The target is a DUF2240 family protein from Methanohalobium, possibly just one domain of it. The site lies toward its C-terminus, where helices and an adjoining loop present leucines, isoleucines and tyrosines bordered by charged residues.

Target sequence: MKYGVVHVDELTKVVASVYKKKSSSELSLKEFEFALSFDFKWMSPDEASRVSDMAIESNIVYEQDGYINLNINLDNVSIPHDFKPSDELFKEKSIIEQIMEYITVTMNMDKQKVASLINEKQEEYSQLLYPEISAILVAKELGCDITPFYQKIYKKILQYD

Starting minibinder: MSEEDRKLFEYLKTLTKEELKEFAKDALENAKDLPKAKMIISMAALYILIKEDEEEERGLKNN

Predicted structure:
């Protein structure tokens, strides 16, 4: 269950790459998207627009007065020298990843600790729970409101095998 | 999703928390198909959580 912690933040690396290249903490929406599509040539303009939306929704950046501003510390982002986004960037975050991020933010916990708690829950049930169920059990025990995840998990369980 | 699985999940929705625990225990003990048992146990756990949240939403009655 530690894989989520290791793979968490391709979106963050994409965003950080743009702000490091521009040497700025504030960009217009057009500047940000242009960097992704034309400067880096990583994606289409439509895909760049999706990245900006995802970055705002994830609170990696915040939008104010037509600008998007960095909301993370770039010094905490490790970007590989040959980094380039993969096709996985545009796939929805897995439900387990969404729950882990929710716990991280809500309880002010690092993701490694959250993954450890979920792994302990899995071991308690001898791996007989889907990871998403173990994750919301952890969230519930910590006092988080887990109601937003019920329908998503329900649909995911129906897709297993 | 199979229609059989859909019907099973609608049935589980009608059970009390204790009935859900017993159903999950039976599914494990009769596990000819471990993936199916895991599915049933996971869904039972989900419904138990939902019922607990409904009780907490009405929290004045239980506290």
């Amino acid at each position: 269950m530690k894989y989520g912690v290791v793979h968490v933040d391709e979106l963050t690396k994409v965003v950080a790459s743009v702000y490091k290249k521009k040497s700025s903490s504030e960009l217009s929406l057009k500047e940000f998207e242009f960097a992704l599509s034309f400067d880096f040539k990583w994606m289409s303009p439509d895909e760049a627009s999706r990245v900006s939306d995802m970055a705002i929704e994830s609170n990696i950046v915040y939008e104010q007065d037509g600008y998007i501003n960095l909301n993370i510390n770039l010094d905490n982002v490790s970007i590989p020298h040959d980094f380039k986004p993969s096709d996985e960037l545009f796939k929805e975050k897995s439900i387990i990843e969404q729950i882990m991020e929710y716990i991280t933010v809500t309880m002010n916990m690092d993701k490694q600790k959250v993954a450890s708690l979920i792994n302990e829950k899995q071991e308690e049930y001898s791996q007989l729970l889907y990871p998403e169920i173990s994750a919301i059990l952890v969230a519930k025990e910590l006092g988080c409101d887990i109601t937003p995840f019920y329908q998503k998990i329900y649909k995911k369980i129906l897709q297993y095998d | 999703m199979s229609e059989e699985d859909r019907k099973l999940f609608e049935y589980l929705k009608t059970l009390t928390k204790e009935e859900l625990k017993e159903f999950a225990k039976d599914a494990l003990e009769n596990a000819k198909d471990l993936p199916k048992a895991k599915m049933i146990i996971s869904m039972a756990a989900l419904y138990i959580l939902i019922k607990e949240d409904e009780e907490e939403e009405r929290g004045l009655k239980n506290n």

The binder met this site mainly through its third helix. Each design was made from the best one so far, the parent, and compared with it. Nothing was measured in a lab: both the structures and the effects of mutations were computed.

Following D53Y, predicted affinity decreased. The aspartate, on helix 3, had formed a salt bridge with target K140 and a hydrogen bond to Y150. Tyrosine still lay against T147 and Y150 but made neither bond. Binder E52 took over the salt bridge, apparently without making up the loss.

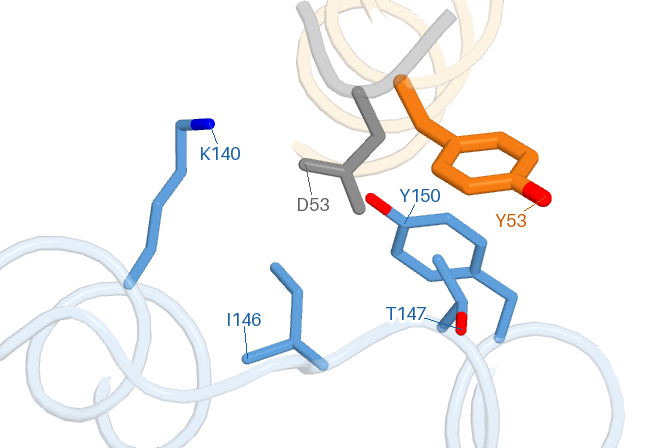
D53Y beside target K140, T147 and Y150, with the old side chain gray, the new one orange and target residues blue. In every panel, a dashed line is a polar contact in that particular model; the text follows the consensus of the predictions, so the two can differ.

Introducing L28R on helix 2 sharply lowered predicted binding. The leucine had rested against L128 in the target's loop. The variant could not be docked reliably, so there were no new contacts to explain the drop.

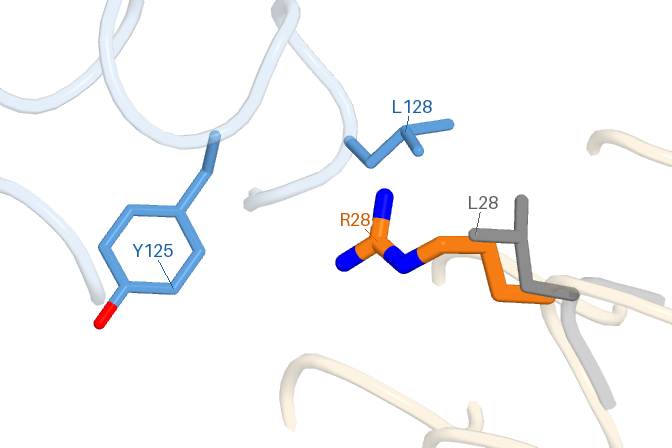
L28R laid onto the parent's pose, near target Y125 and L128.

For K38F, the predicted call was much weaker binding. This helix 3 lysine had lain along target L128, L129 and Y130, and no trustworthy complex emerged with phenylalanine. Perhaps a rigid ring could not follow the loop as a flexible chain did.

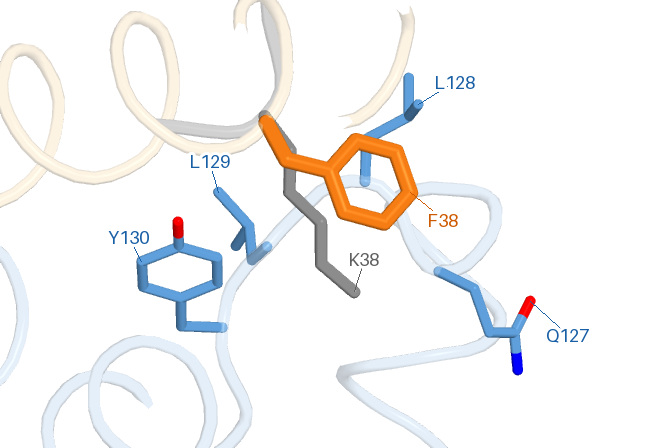
K38F beside target L128, L129 and Y130.

When L46E went in, modelled affinity fell steeply. The leucine, midway along helix 3, had nestled among target I133, Y150, I153 and Y154. The variant found no convincing position, plausibly because burying a carboxylate among such nonpolar groups is costly.

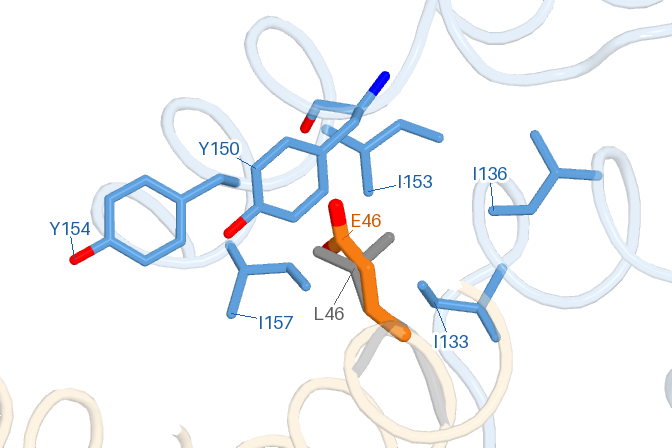
L46E among target I133, Y150, I153 and Y154.

Basically, E10A left predicted binding where it was. The helix 1 glutamate had only grazed target Y154, and alanine made no lasting contact. Binder F9 also slipped off target I157 at no evident cost. The parent stayed.

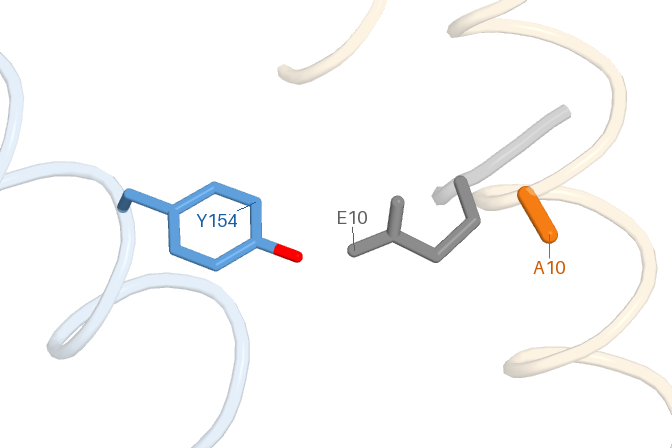
E10A near target Y154.

With A45V in place, the target was predicted to be engaged better. The helix 3 alanine had hardly reached target L129 and I133, whereas valine pressed against I133 and L137. Its extra methyl groups probably filled spare hydrophobic space. This design became the parent.

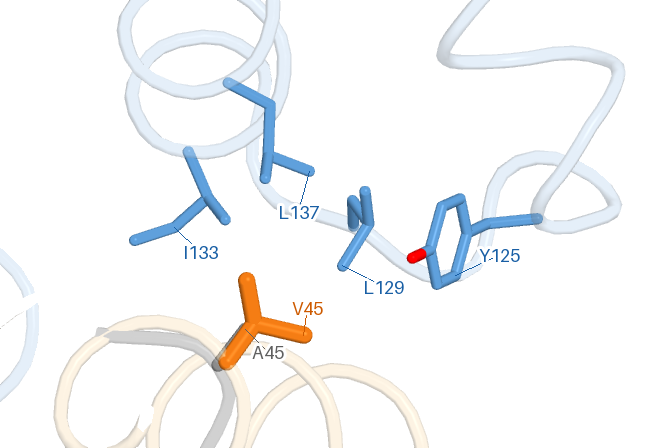
A45V with target L129, I133 and L137.

Computed affinity decreased after L28I, K38N and E52R together. Isoleucine kept target L128 and added Y125, the shorter asparagine lost L129, and arginine gave up the glutamate's faint contact with K140. Binder L49 also came away from target K140 and I146. No single mutation could be blamed.

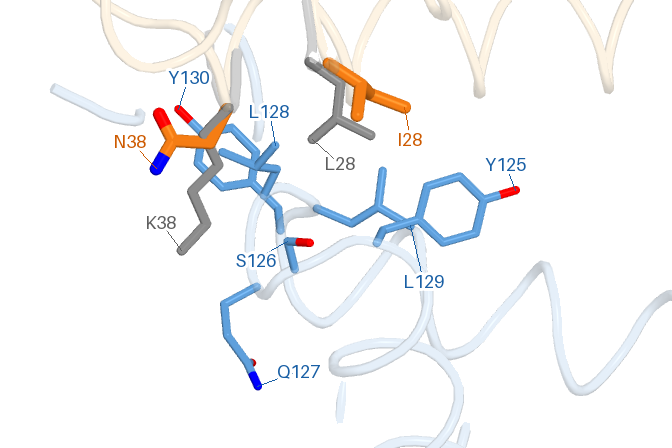
K38N and L28I along the target's Y125 to Y130 stretch.

Introducing L46Y lowered predicted binding greatly. Leucine had been seated against target I133, Y150 and Y154, and tyrosine yielded no dependable complex. Along with the glutamate result, this suggested a pocket with little tolerance for either polarity or bulk.

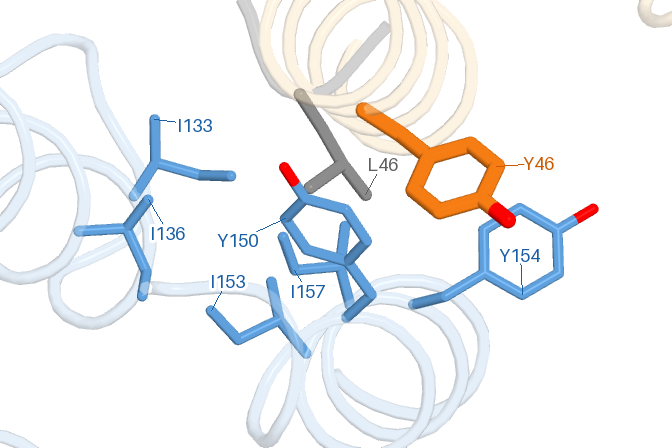
L46Y among target I133, Y150, I153 and Y154.

L28R came up again, now alongside V45, and the predicted call was stronger binding. Where leucine had touched target L128, arginine lay against Y125 and hydrogen-bonded to S126 and the E124 backbone. A long hydrogen-bond donor suits a loop with exposed oxygens. Only A45V separated this from the earlier attempt, so valine may have steadied the complex enough for arginine to help. This became the parent.

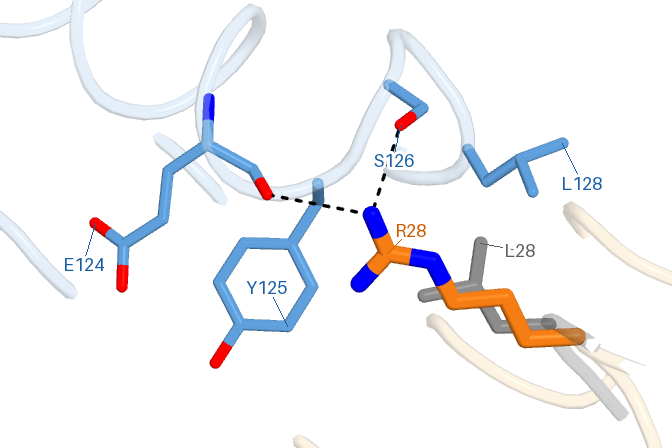
L28R with target E124, Y125, S126 and L128.

When P35A, M39F and M43L went into helix 3 together, predicted affinity rose. Alanine skimmed target Y130 as proline had, phenylalanine reached beyond Y130 to I157 and D161, and leucine retained methionine's contacts with Y154 and I157. On helix 2, K17 met target L137 and K21 formed a salt bridge with E124, while binder M1 and F9 left the interface. The gain belonged to the set, and all three were carried forward.

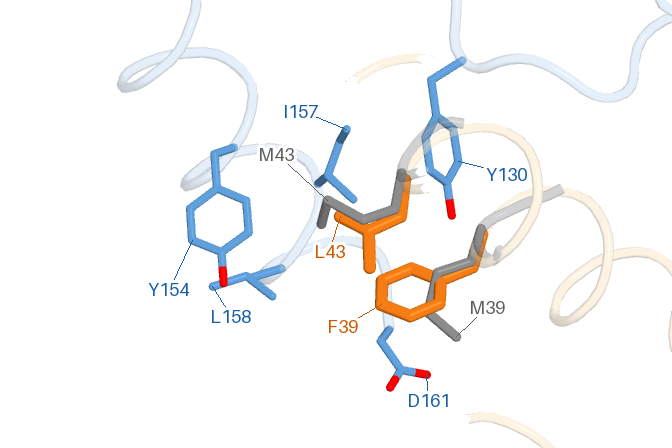
M39F and M43L facing target Y130, Y154, I157 and D161.

L34P, L43A and L46Y together pushed predicted binding far downward, and the binder sat differently. Proline lost a marginal contact with target L128, alanine let go of Y154 and I157, and tyrosine lay on I133 and L137, away from Y150, I153 and Y154. L46Y had been damaging alone, though a helix-breaking proline and a shortened side chain could have contributed.

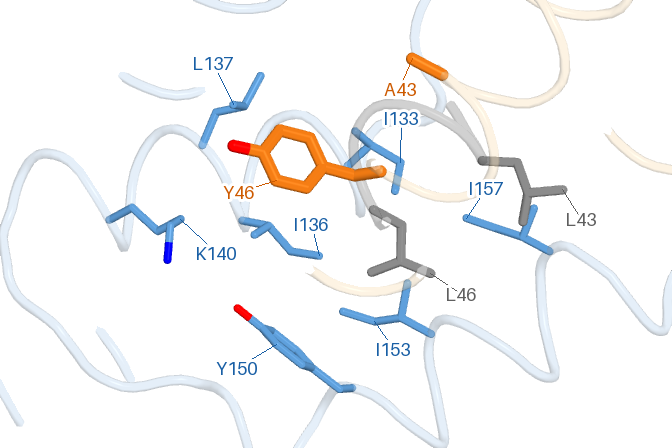
L46Y and L43A near target I133, L137, Y150 and I157.

With the reversion F39M, the modelled binder engaged the target about as well as the parent. Methionine kept target Y130 but lost I157 and D161, and binder L46 lost I153. The ring's extra reach therefore seemed dispensable, pointing to P35A, M43L or both for the earlier gain. The parent kept F39.

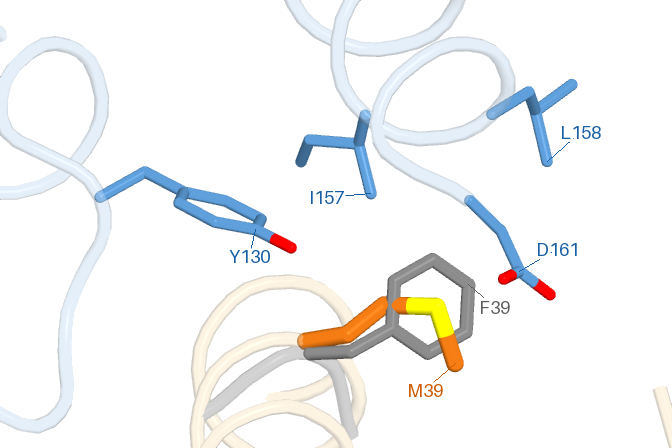
F39M with target Y130, I157 and D161.

Predicted affinity was maintained following F23Y. Neither ring at this helix 2 position touched the target consistently, so the added hydroxyl presumably had nothing there to act on. It was not adopted.

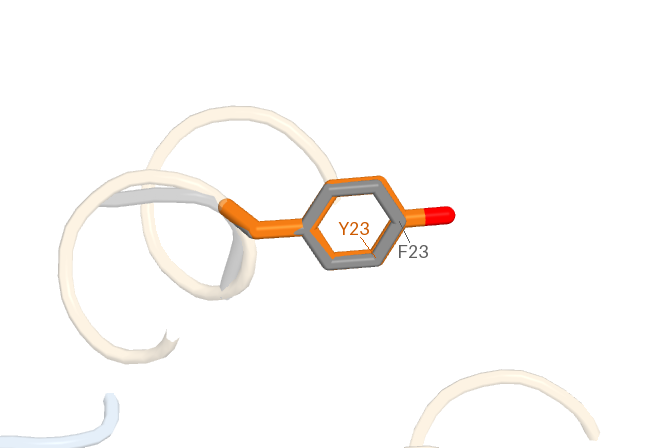
F23Y, with no target residue close enough to be drawn.

Introducing S42V cut predicted binding severely. The helix 3 serine had sat against target Y130 and hydrogen-bonded to its backbone. Valine, which cannot make that bond with its side chain, gave no reliable placement. Its branching may also have crowded the loop.

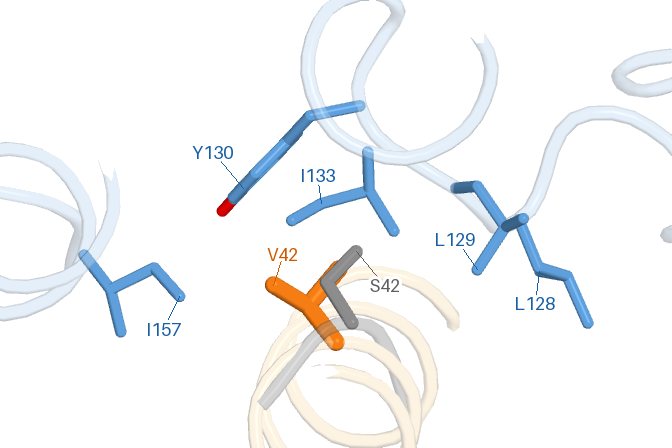
S42V beside target L129, Y130 and I133.

For K38R, S42M and L49I together, the predicted call was reduced binding. Arginine gained a hydrogen bond to the target's L128 backbone but lost L129. Methionine spread over L129, Y130, I133 and I157 without serine's bond. Isoleucine kept leucine's packing and added K140, but the backbone hydrogen bond to Y150 disappeared. Binder K17 and A24 also lost contact. The added packing seemingly did not offset these losses.

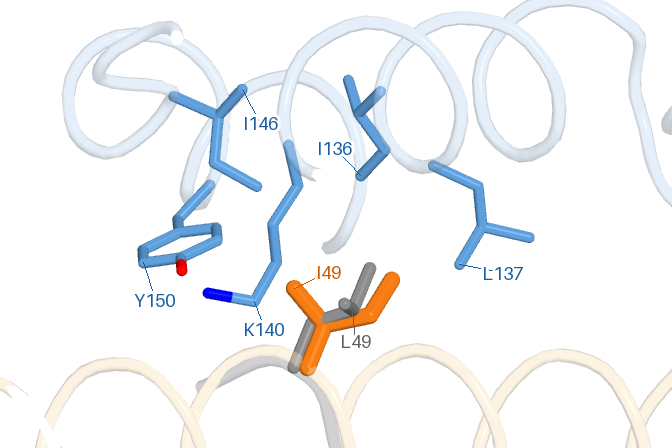
L49I with target I136, L137, K140 and Y150.

When S42D, L46K and E56L went in, computed affinity fell a long way. Aspartate kept the bond to the target's Y130 backbone. Lysine left Y150 and Y154 and paired with the target's own D46, while leucine at 56 forfeited a salt bridge to K140. Binder R28 also lost its backbone bonds, by then to target S126 and Q127. Charge at binder position 46 was a likely culprit, though it was not isolated here.

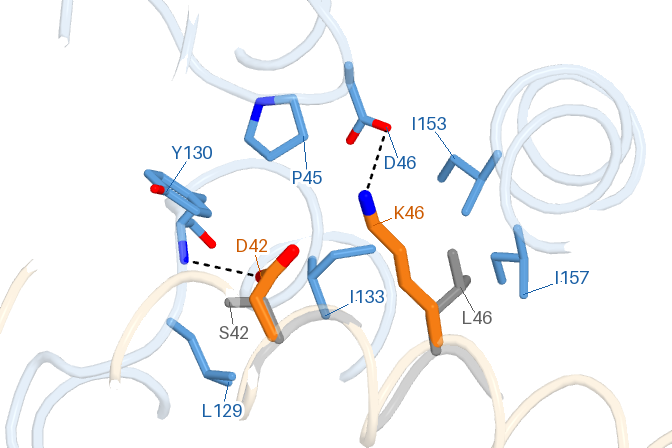
L46K and S42D near target D46, Y130, I133 and I157, with the old binder laid onto the new pose.

Basically, reverting with R28L drove predicted binding steeply down. Leucine still touched target L128 but could not bond to the S126 and Q127 backbone. Binder K17 lost target L137, and K21 lost its salt bridge with E124, suggesting that arginine had been holding helix 2 against the target.

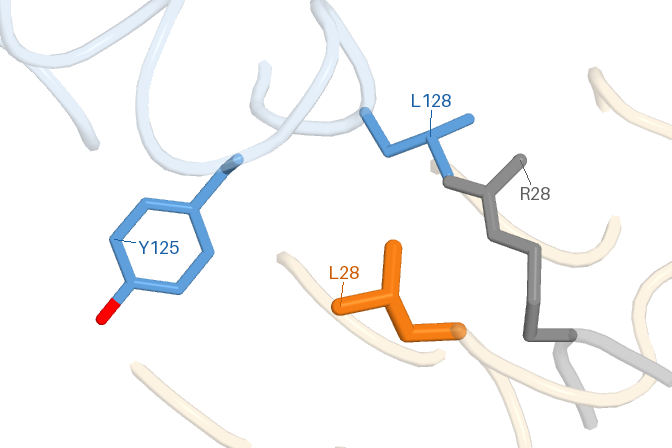
R28L near target Y125 and L128, with the old binder laid onto the new pose.

With A24V, L43W and E52Q in place, predicted engagement was much worse than the parent's. Valine kept alanine's contacts with target Y125 and L128, tryptophan added L158 to Y154 and I157, and glutamine lost a glancing contact with K140. On helix 2, K17 and K21 lost packing and R28 lost its bond to target S126. The bulkier side chains may have wedged that helix away.

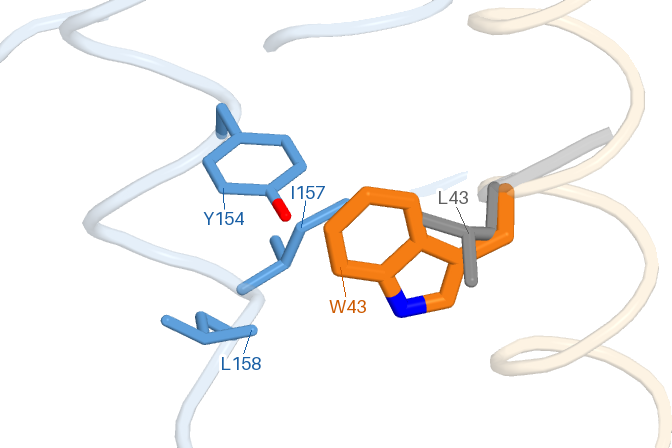
L43W against target Y154, I157 and L158.

The best design overall carried L28R, P35A, M39F, M43L and A45V. It was predicted to bind far better than the start, with a confidently modelled interface.

Final sequence: MSEEDRKLFEYLKTLTKEELKEFAKDARENAKDLAKAKFIISLAVLYILIKEDEEEERGLKNN

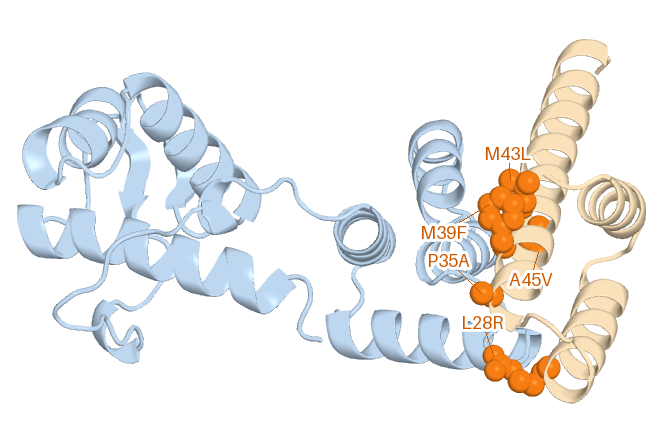
The final complex, with the target pale blue, the binder pale orange and side chains that differ from the start as orange spheres.

For this target, the predictions favored medium-sized aliphatic side chains along the binder's third helix: L43 on target Y154 and I157, V45 on I133 and L137, L46 among I133, Y150, I153 and Y154, and L49 on I136, L137 and Y150. Position 39 accepted either methionine or phenylalanine.

Around that core they favored well-placed polar groups. Binder S42 bonded to the target's Y130 backbone, flexible K38 followed the loop, and R28 bonded to the loop backbone, though it helped only once V45 was present. Complementary charges finished the edges, with binder D53 and E56 against target K140, and K21 against E124.

The predictions argued against charge or a bulky ring at binder position 46, aromatics at 38 or 53, valine at 42, and a return to leucine at 28 in the final background. Extra packing was no guarantee of a predicted gain, especially when hydrogen bonds were lost along the way.